The starting design is a 124-residue nanobody modelled against a phage tail assembly protein from Brevundimonas, which it meets mainly through its CDR2 and CDR3 loops.

Target sequence: MTDAAPAPETDTAAVAQADTPSARKDRPTHDAGGRPIRWVDLDNPIVRGGKEIYEIYLRKPLGGALRGTNLNDLYKMDVNACSVVVPRISEPKIPQDEFLAMEPEDIASICGEVTGFLLTKQQKESAGLES

Starting nanobody: EVQLVESGGGLVQPGGSLRLSCAASGFTSSIRTSGWFRQAPGQEREFVALIFGVFGYTDYSDSAKGRFTISRDNAKNTVYLQMNSLKPEDTGVYFCAASGFFTGSIRREKYDYWGQGTQVTVSS

Here is the predicted structure of the unmutated complex.
Amino acid sequence: MTDAAPAPETDTAAVAQADTPSARKDRPTHDAGGRPIRWVDLDNPIVRGGKEIYEIYLRKPLGGALRGTNLNDLYKMDVNACSVVVPRISEPKIPQDEFLAMEPEDIASICGEVTGFLLTKQQKESAGLES
Amino acid sequence: EVQLVESGGGLVQPGGSLRLSCAASGFTSSIRTSGWFRQAPGQEREFVALIFGVFGYTDYSDSAKGRFTISRDNAKNTVYLQMNSLKPEDTGVYFCAASGFFTGSIRREKYDYWGQGTQVTVSS
């Protein structure tokens, strides 16, 4: 998997999620409607309709997707907090029970990308101590 | 784009300690995950440790747990591997690796950038 590729959204303005799993650098950073997304490459596939899926993405959560948890817990990669949010933002959808049954390395990858949506805002709001 | 340079390897007696350093340069802001792998002669590179996130989420291989500690100094763009209680089976070339995304994966294919490696030899 490659790919902190900051330019790919200009290459692939409207890419369907069902493309083949690939190490290519050209995956989009936004969906067709312009909503930011973050990709996760799973070590262990999820299964949908008999197909093994190794690539999922997460949509940037809006405030409604955060209900029932708090930003601090998500920022710290709390698994319970992430398990509330992930079903609301994952594509394909990963229900909470399925998420909690995933292998630890895949849980960590997904939770890490959830924090990616939040980390930049938190750092900028805390006077850019990390920037 | 991103360059990783390891240092701190060497020869050490069983039971000894070493601290490896990995200095990152170039587009270091693209690094989301840092890790260490090692390779004994004739074997595949194997995962040792990873670190990511603001609060330093870490994970270790079974052989490293309790003996090795990964850490980082973001001001220096440097990641460390403190290795204690070294054993002859820890001998190998240790590689620094980095990924442009947050990953809990232990698979080398998930890491985008690699250093040249530093030799660690544990023998009496």
């Amino acid at each position: 998997m490659t790919d902190a590729a900051p330019a790919p959204e200009t290459d692939t303005a409207a890419v369907a999620q069902a493309d083949t799993p690939s190490a290519r650098k050209d995956r989009p950073t936004h969906d067709a409607g312009g909503r930011p997304i973050r990709w996760v490459d799973l070590d262990n596939p999820i299964v949908r309709g008999g197909k093994e899926i190794y690539e999922i993405y997460l949509r940037k959560p809006l405030g409604g997707a955060l209900r029932g948890t708090n930003l601090n817990d998500l920022y710290k990669m709390d698994v319970n907090a992430c398990s509330v949010v992930v079903p609301r933002i994952s594509e394909p959808k990963i229900p909470q029970d399925e998420f909690l049954a995933m292998e630890p390395e895949d849980i960590a990858s997904i939770c890490g990308e959830v924090t990616g949506f939040l980390l930049t805002k938190q750092q900028k709001e805390s006077a850019g101590l990390e920037s | 784009e991103v360059q990783l340079v390891e240092s701190g390897g060497g020869l050490v007696q069983p039971g000894g300690s070493l601290r490896l350093s990995c200095a990152a340069s170039g587009f270091t802001s693209s690094i989301r995950t840092s890790g260490w792998f090692r390779q004994a002669p004739g074997q595949e590179r194997e995962f040792v440790a990873l670190i990511f996130g603001v609060f330093g989420y870490t994970d270790y291989s079974d052989s490293a747990k309790g003996r090795f500690t990964i850490s980082r100094d973001n001001a220096k763009n440097t990641v460390y591997l403190q290795m204690n209680s070294l054993k002859p089976e820890d001998t190998g070339v240790y590689f620094c690796a980095a990924s442009g995304f947050f990953t809990g994966s232990i698979r080398r294919e998930k890491y985008d950038y690699w250093g040249q490696g530093t030799q660690v030899t544990v023998s009496s």

All structures, and all gains, losses and neutral effects, are computed rather than measured. Numbering runs sequentially along each chain and follows no antibody scheme.

CDR2 forms a hydrophobic patch: binder F52 and Y57 rest on target M77 and A108, binder V54 on target Y75 and L119, and binder F55 on target Y75 and K76. In CDR3, F102 lies against the target helix at G112 and E113, and the G104 backbone hydrogen-bonds to target S109. Binder S105, R107 and K110 gather around the target's acidic D43.

## Variant 1: V54W

When V54W is put into the binder, predicted affinity falls sharply below that of the starting design, our first reference. Valine fits against target Y75 and L119, whereas the tryptophan mutant cannot be placed reliably. The large indole probably needs more room than this site offers.

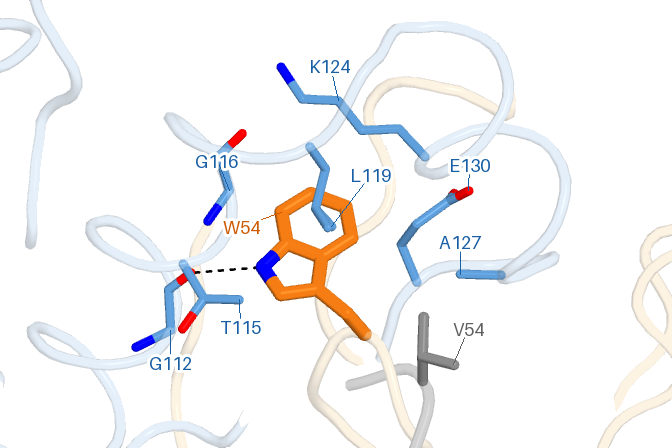
V54W near target T115, G116 and L119, with the old side chain gray, the new one orange and target residues blue. Dashes in these pictures mark polar contacts in a single prediction; the description keeps to bonds found in a majority of the models.

## Variant 2: S105K

Once S105K is made, the modelled interaction is severely undermined. Serine hydrogen-bonds to target D43, and with lysine no dependable pose emerges. Although its charge complements aspartate, lysine may be too long to replace a close hydroxyl contact.

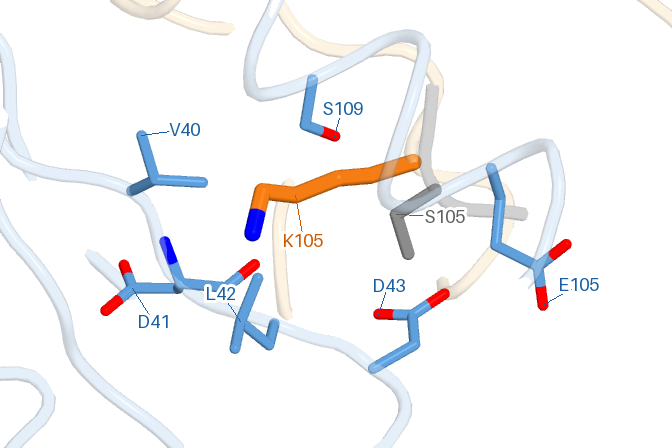
S105K laid onto the reference pose, near target D41, D43 and S109.

## Variant 3: F101R+T103I+K110R

The F101R+T103I+K110R mutant is expected to bind less avidly than the reference. In a shifted pose, binder R101 replaces a glancing contact to target E113 with a salt bridge to D41, but also approaches target R27. Binder I103, like threonine, only grazes target S109, while R110 keeps lysine's contacts and adds a hydrogen bond to the target's L42 backbone. Repulsion from R27 may outweigh the gains, though no mutation is isolated.

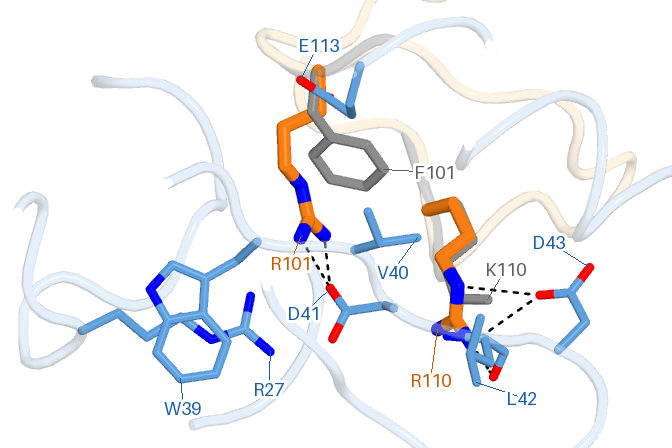
F101R and K110R near target R27, D41 and D43, with the old binder laid onto the new pose.

## Variant 4: G53S

With G53S in the binder, predicted affinity rises greatly. Glycine has no steady contact, and serine only brushes target A127 and L129, but the pose shifts. Binder S29 now reaches target L129, and binder F55 moves from target Y75 and K76 to M77 and T115. Serine is less flexible than glycine, so the benefit plausibly comes from reshaping CDR2. This variant becomes the reference.

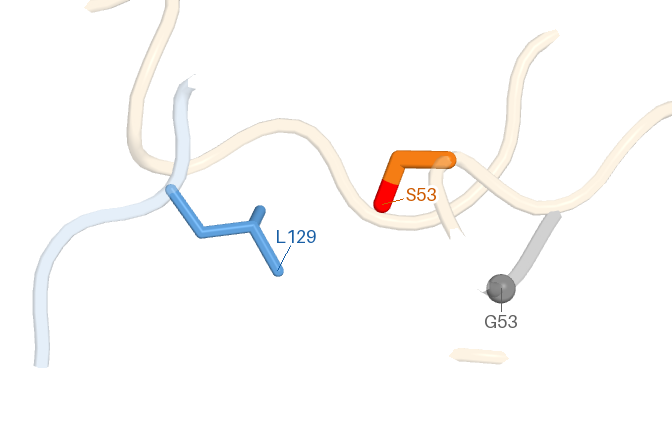
G53S beside target L129, with the old binder laid onto the new pose.

## Variant 5: S29L

Making S29L greatly weakens the computed interaction. In the reference, this CDR1 serine nestles against target L129 and E130 and hydrogen-bonds to E130 through both backbone and side chain. Leucine yields no reliable pose, perhaps because it adds bulk while removing the hydroxyl.

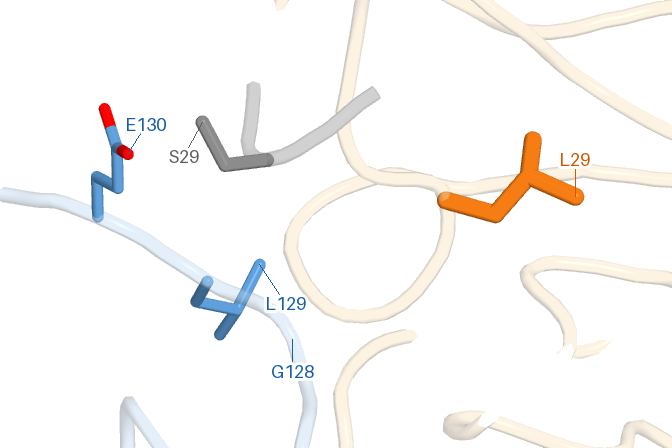
S29L laid onto the reference pose, near target G128, L129 and E130.

## Variant 6: G104T+R107N

The G104T+R107N mutant is predicted to bind far less avidly than the reference. Binder G104 normally bonds through its backbone to target S109, and R107 holds target D43 by a salt bridge and a hydrogen bond. The mutant has no trustworthy pose. Threonine may crowd the helix and asparagine lacks the charge, but these effects cannot be separated.

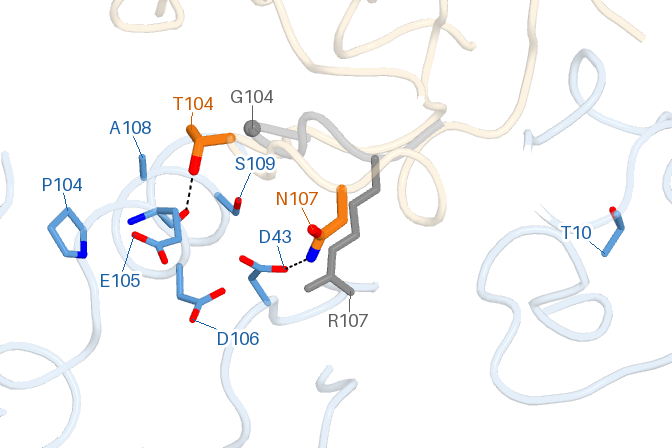
G104T and R107N near target D43, E105 and S109.

## Variant 7: S29T+F101D+R107G

When S29T+F101D+R107G is introduced, predicted affinity holds about level. Binder T29 retains the hydrogen bonds to target E130 and also touches G128. Binder D101 exchanges packing on target R24, R38 and W39 for a salt bridge to R38, close to the like-charged D41 and E113. Binder G107 lets go of target D43, which now has the binder's acidic E109 nearby. Gains and losses may cancel, but R107 is evidently dispensable in this combination. The reference is unchanged.

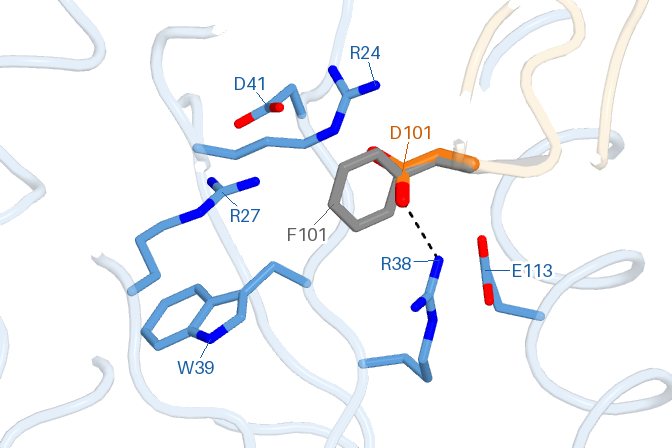
F101D among target R24, R38, W39, D41 and E113.

## Variant 8: D112E

After D112E, the modelled interaction is essentially preserved. The binder's aspartate forms a salt bridge with target R24, while the longer glutamate leans on target T20 instead. That bridge therefore seems to contribute little, and the mutation is not carried forward.

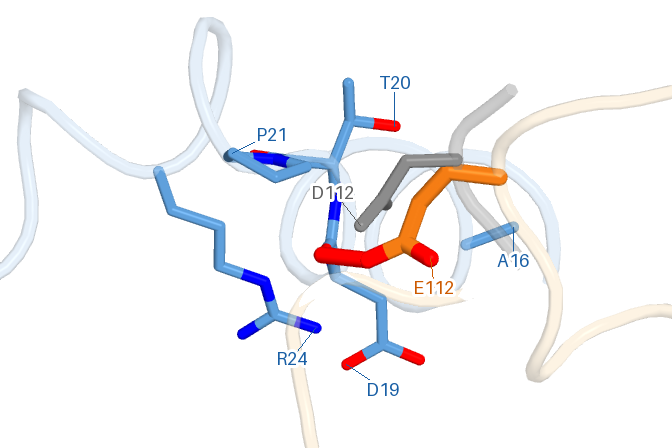
D112E near target T20 and R24.

## Variant 9: F55N+F101P+E109D

The F55N+F101P+E109D mutant is expected to bind much more weakly than the reference. Before mutation, binder F55 covers target M77, T115, G116 and L119, binder F101 meets target R24, R38 and W39, and binder E109 touches target V15. Afterwards the pose is uncertain. Proline could distort CDR3, although any of the three changes might contribute.

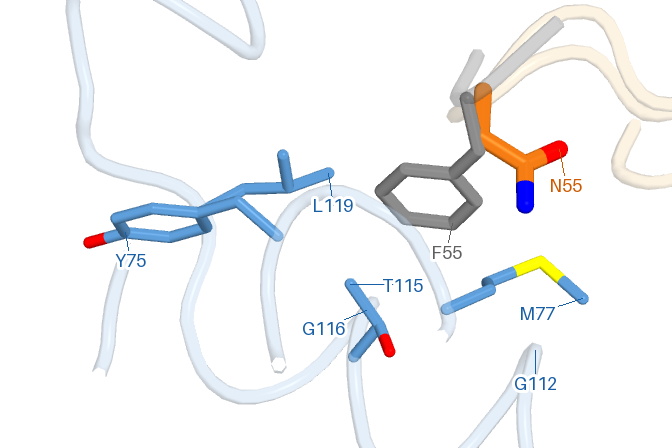
F55N laid onto the reference pose, near target M77, T115 and L119.

## Variant 10: S29I+F55L

Putting S29I+F55L into the binder lowers predicted affinity steeply. Isoleucine lacks the hydroxyl that bonds to target E130, and leucine replaces the flat ring lying across target M77, T115, G116 and L119. No convincing pose results. The resemblance to S29L suggests that position 29 could suffice to explain the loss, leaving the effect of F55L unknown.

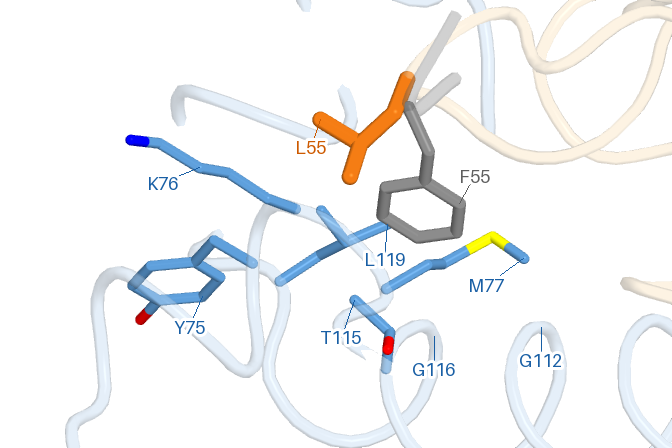
F55L laid onto the reference pose, near target M77, T115 and L119.

## Variant 11: F52S+S99G

Once F52S+S99G is made, the computed interaction is badly undermined. Binder F52 sits on target M77 and A108, whereas S99 hardly reaches target R24, and the mutant cannot be positioned with confidence. Removing the ring from the hydrophobic patch is the likelier cause, though glycine might also loosen CDR3.

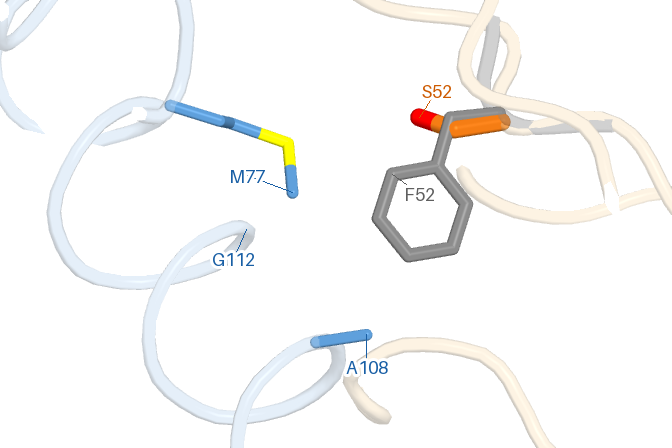
F52S laid onto the reference pose, near target M77, A108 and G112.

## Variant 12: F55N+F101S

The F55N+F101S mutant is predicted to bind more avidly than the reference. Binder N55 gives up phenylalanine's broad packing to settle against target Y75, making hydrogen bonds that involve each partner's backbone. Binder S101 also sheds aromatic contacts and only skims target R38 and E113. Elsewhere, binder F52 gains target G112, and framework N74 bonds to the target's S126 backbone.

Directed polar contacts apparently repay the lost packing. Since F55N also occurs in variant 9, that loss probably reflects its companions there. Both mutations join G53S in the new reference.

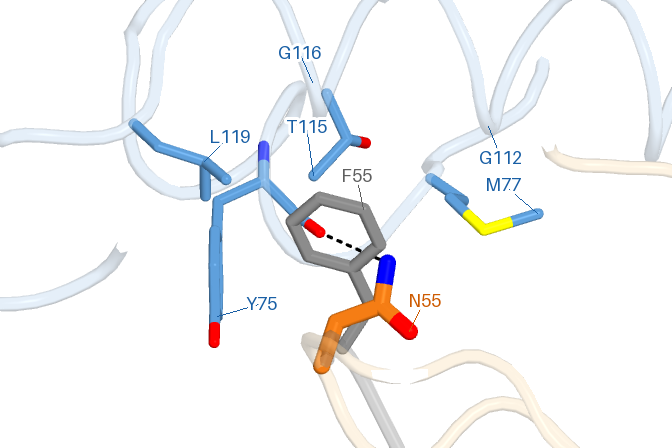
F55N near target Y75, M77 and L119.

## Variant 13: S29R+F52I

With S29R+F52I in place, predicted affinity drops sharply. Binder R29 adds hydrogen bonds to target L129, E130 and S131, but I52 scarcely reaches target M77 and loses G112. The pose shifts, creating some contacts while breaking those of binder N55 with target Y75 and binder G100 with target R38. As in variant 11, losing the F52 ring may be the main cost.

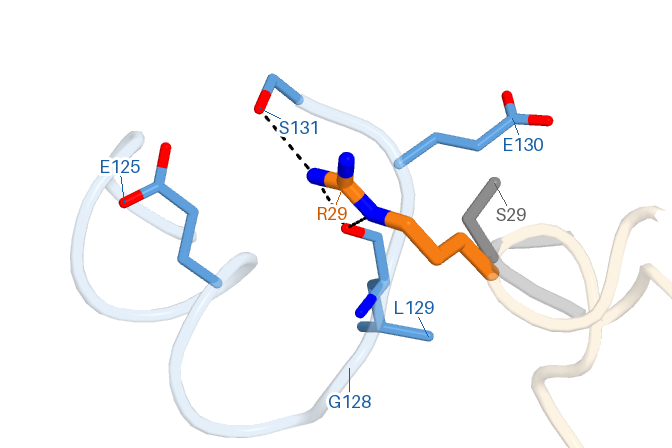
S29R near target L129, E130 and S131, with the old binder laid onto the new pose.

## Variant 14: S29F+I106R+K110R

Making S29F+I106R+K110R severely weakens the modelled interaction. In the reference, binder S29 adjoins target L129 and E130, binder I106 grazes target D43, and binder K110 contacts target D41 and pairs with D43. The mutant has no well-defined pose. Earlier losses with large residues at position 29 cast suspicion on the phenylalanine.

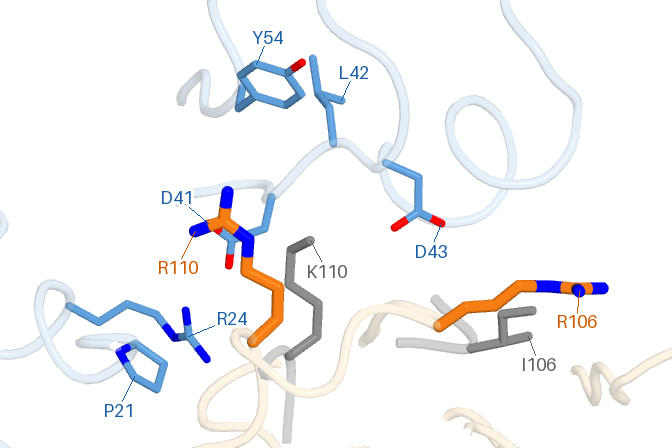
K110R and I106R near target R24, D41 and D43.

## Variant 15: G100E+I106R+K110R

The G100E+I106R+K110R mutant is expected to bind more tightly than the reference. Binder E100 keeps the backbone hydrogen bond to target R38, and R106 remains marginal at target D43. Binder R110 preserves lysine's contacts and adds a hydrogen bond to the target's L42 backbone, as arginine's extra donors allow.

That bond may help, but it also appears in variant 3, so it guarantees no gain. Both arginines are tolerated here, which strengthens the case against S29F in variant 14. All three mutations enter the reference.

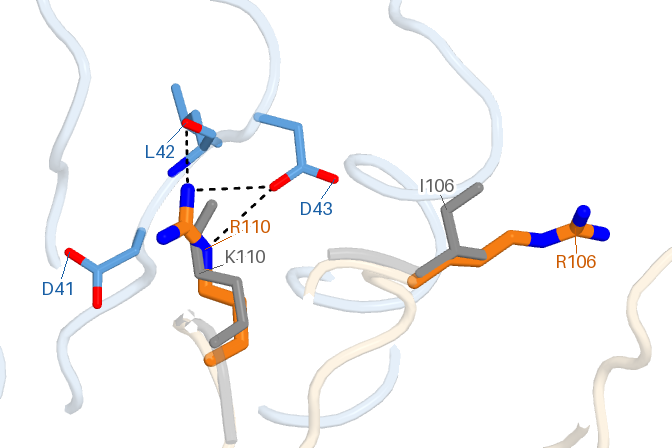
K110R and I106R beside target D41, L42 and D43.

## Variant 16: S101R+F102H+G104R

When S101R+F102H+G104R is introduced, predicted affinity falls a long way. Binder S101 makes little contact, but F102 lies on target G112 and E113, and G104 bonds to target S109. No reliable pose remains. A more polar ring and a bulky replacement for glycine could both disturb this close approach to the helix, and R101 may also contribute.

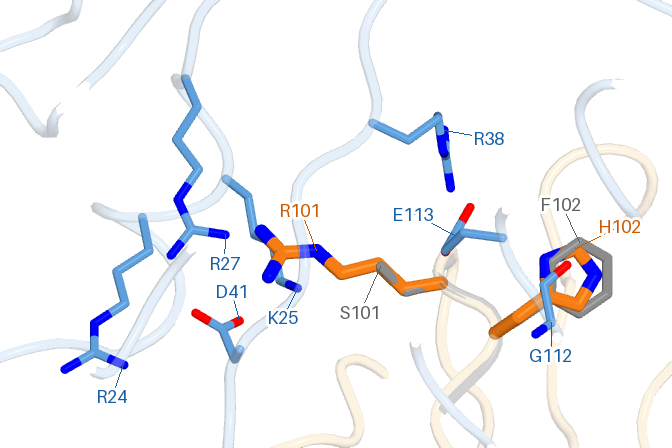
F102H and S101R laid onto the reference pose, near target R27, R38, G112 and E113.

## Variant 17: T103Y

Once T103Y is made, the computed interaction is greatly weakened. Threonine only brushes target S109, whereas tyrosine presses on target D41 and hydrogen-bonds to its side chain and backbone. Meanwhile, binder R107 loses its bond to the target's D43 backbone. These contacts do not readily explain so large a loss, especially as variant 7 tolerates removing R107.

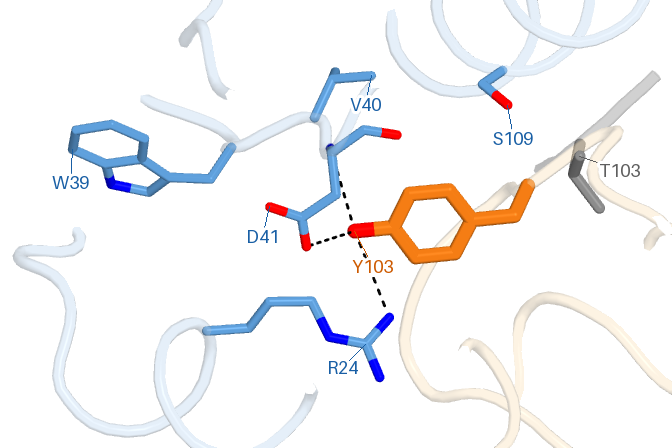
T103Y near target W39, D41 and S109.

## The final design

The best design is variant 15, which carries G53S+F55N+G100E+F101S+I106R+K110R. Its interface is modelled with confidence, and it is predicted to bind far better than the start.

Final sequence: EVQLVESGGGLVQPGGSLRLSCAASGFTSSIRTSGWFRQAPGQEREFVALIFSVNGYTDYSDSAKGRFTISRDNAKNTVYLQMNSLKPEDTGVYFCAASESFTGSRRRERYDYWGQGTQVTVSS

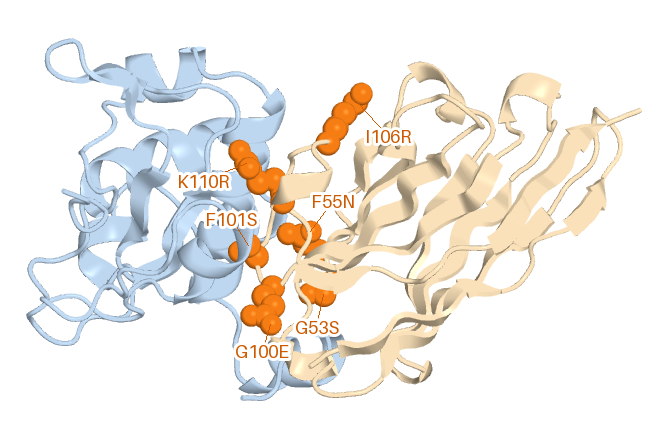
The final complex, with the target pale blue, the binder pale orange and side chains that differ from the start as orange spheres.

## What the target wants

Around target M77, the predictions favor a binder with aromatic F52 and a compact hydrophobic V54, alongside Y57, which is never varied. Serine at binder position 53 gives the only gain traceable to a single mutation, probably by adjusting the pose. Asparagine at 55, bonding to target Y75, is favored together with serine at 101.

Along the target helix from S109 to E113, the favored designs keep binder F102 and G104. At target D41 to D43, they offer hydrogen-bond donors and positive charge: a short S105, R107, which is replaceable in at least one setting, and R110, adopted together with E100 and R106. Near target L129 and E130, binder position 29 appears best served by serine or threonine.

The predictions argue against bulky residues at binder positions 29, 54, 103 and 105. From combined mutations only, they also caution against replacing F52, F102 or G104, and against proline or arginine at 101. Extra hydrogen bonds are not enough on their own, since several variants gain them and still lose predicted affinity.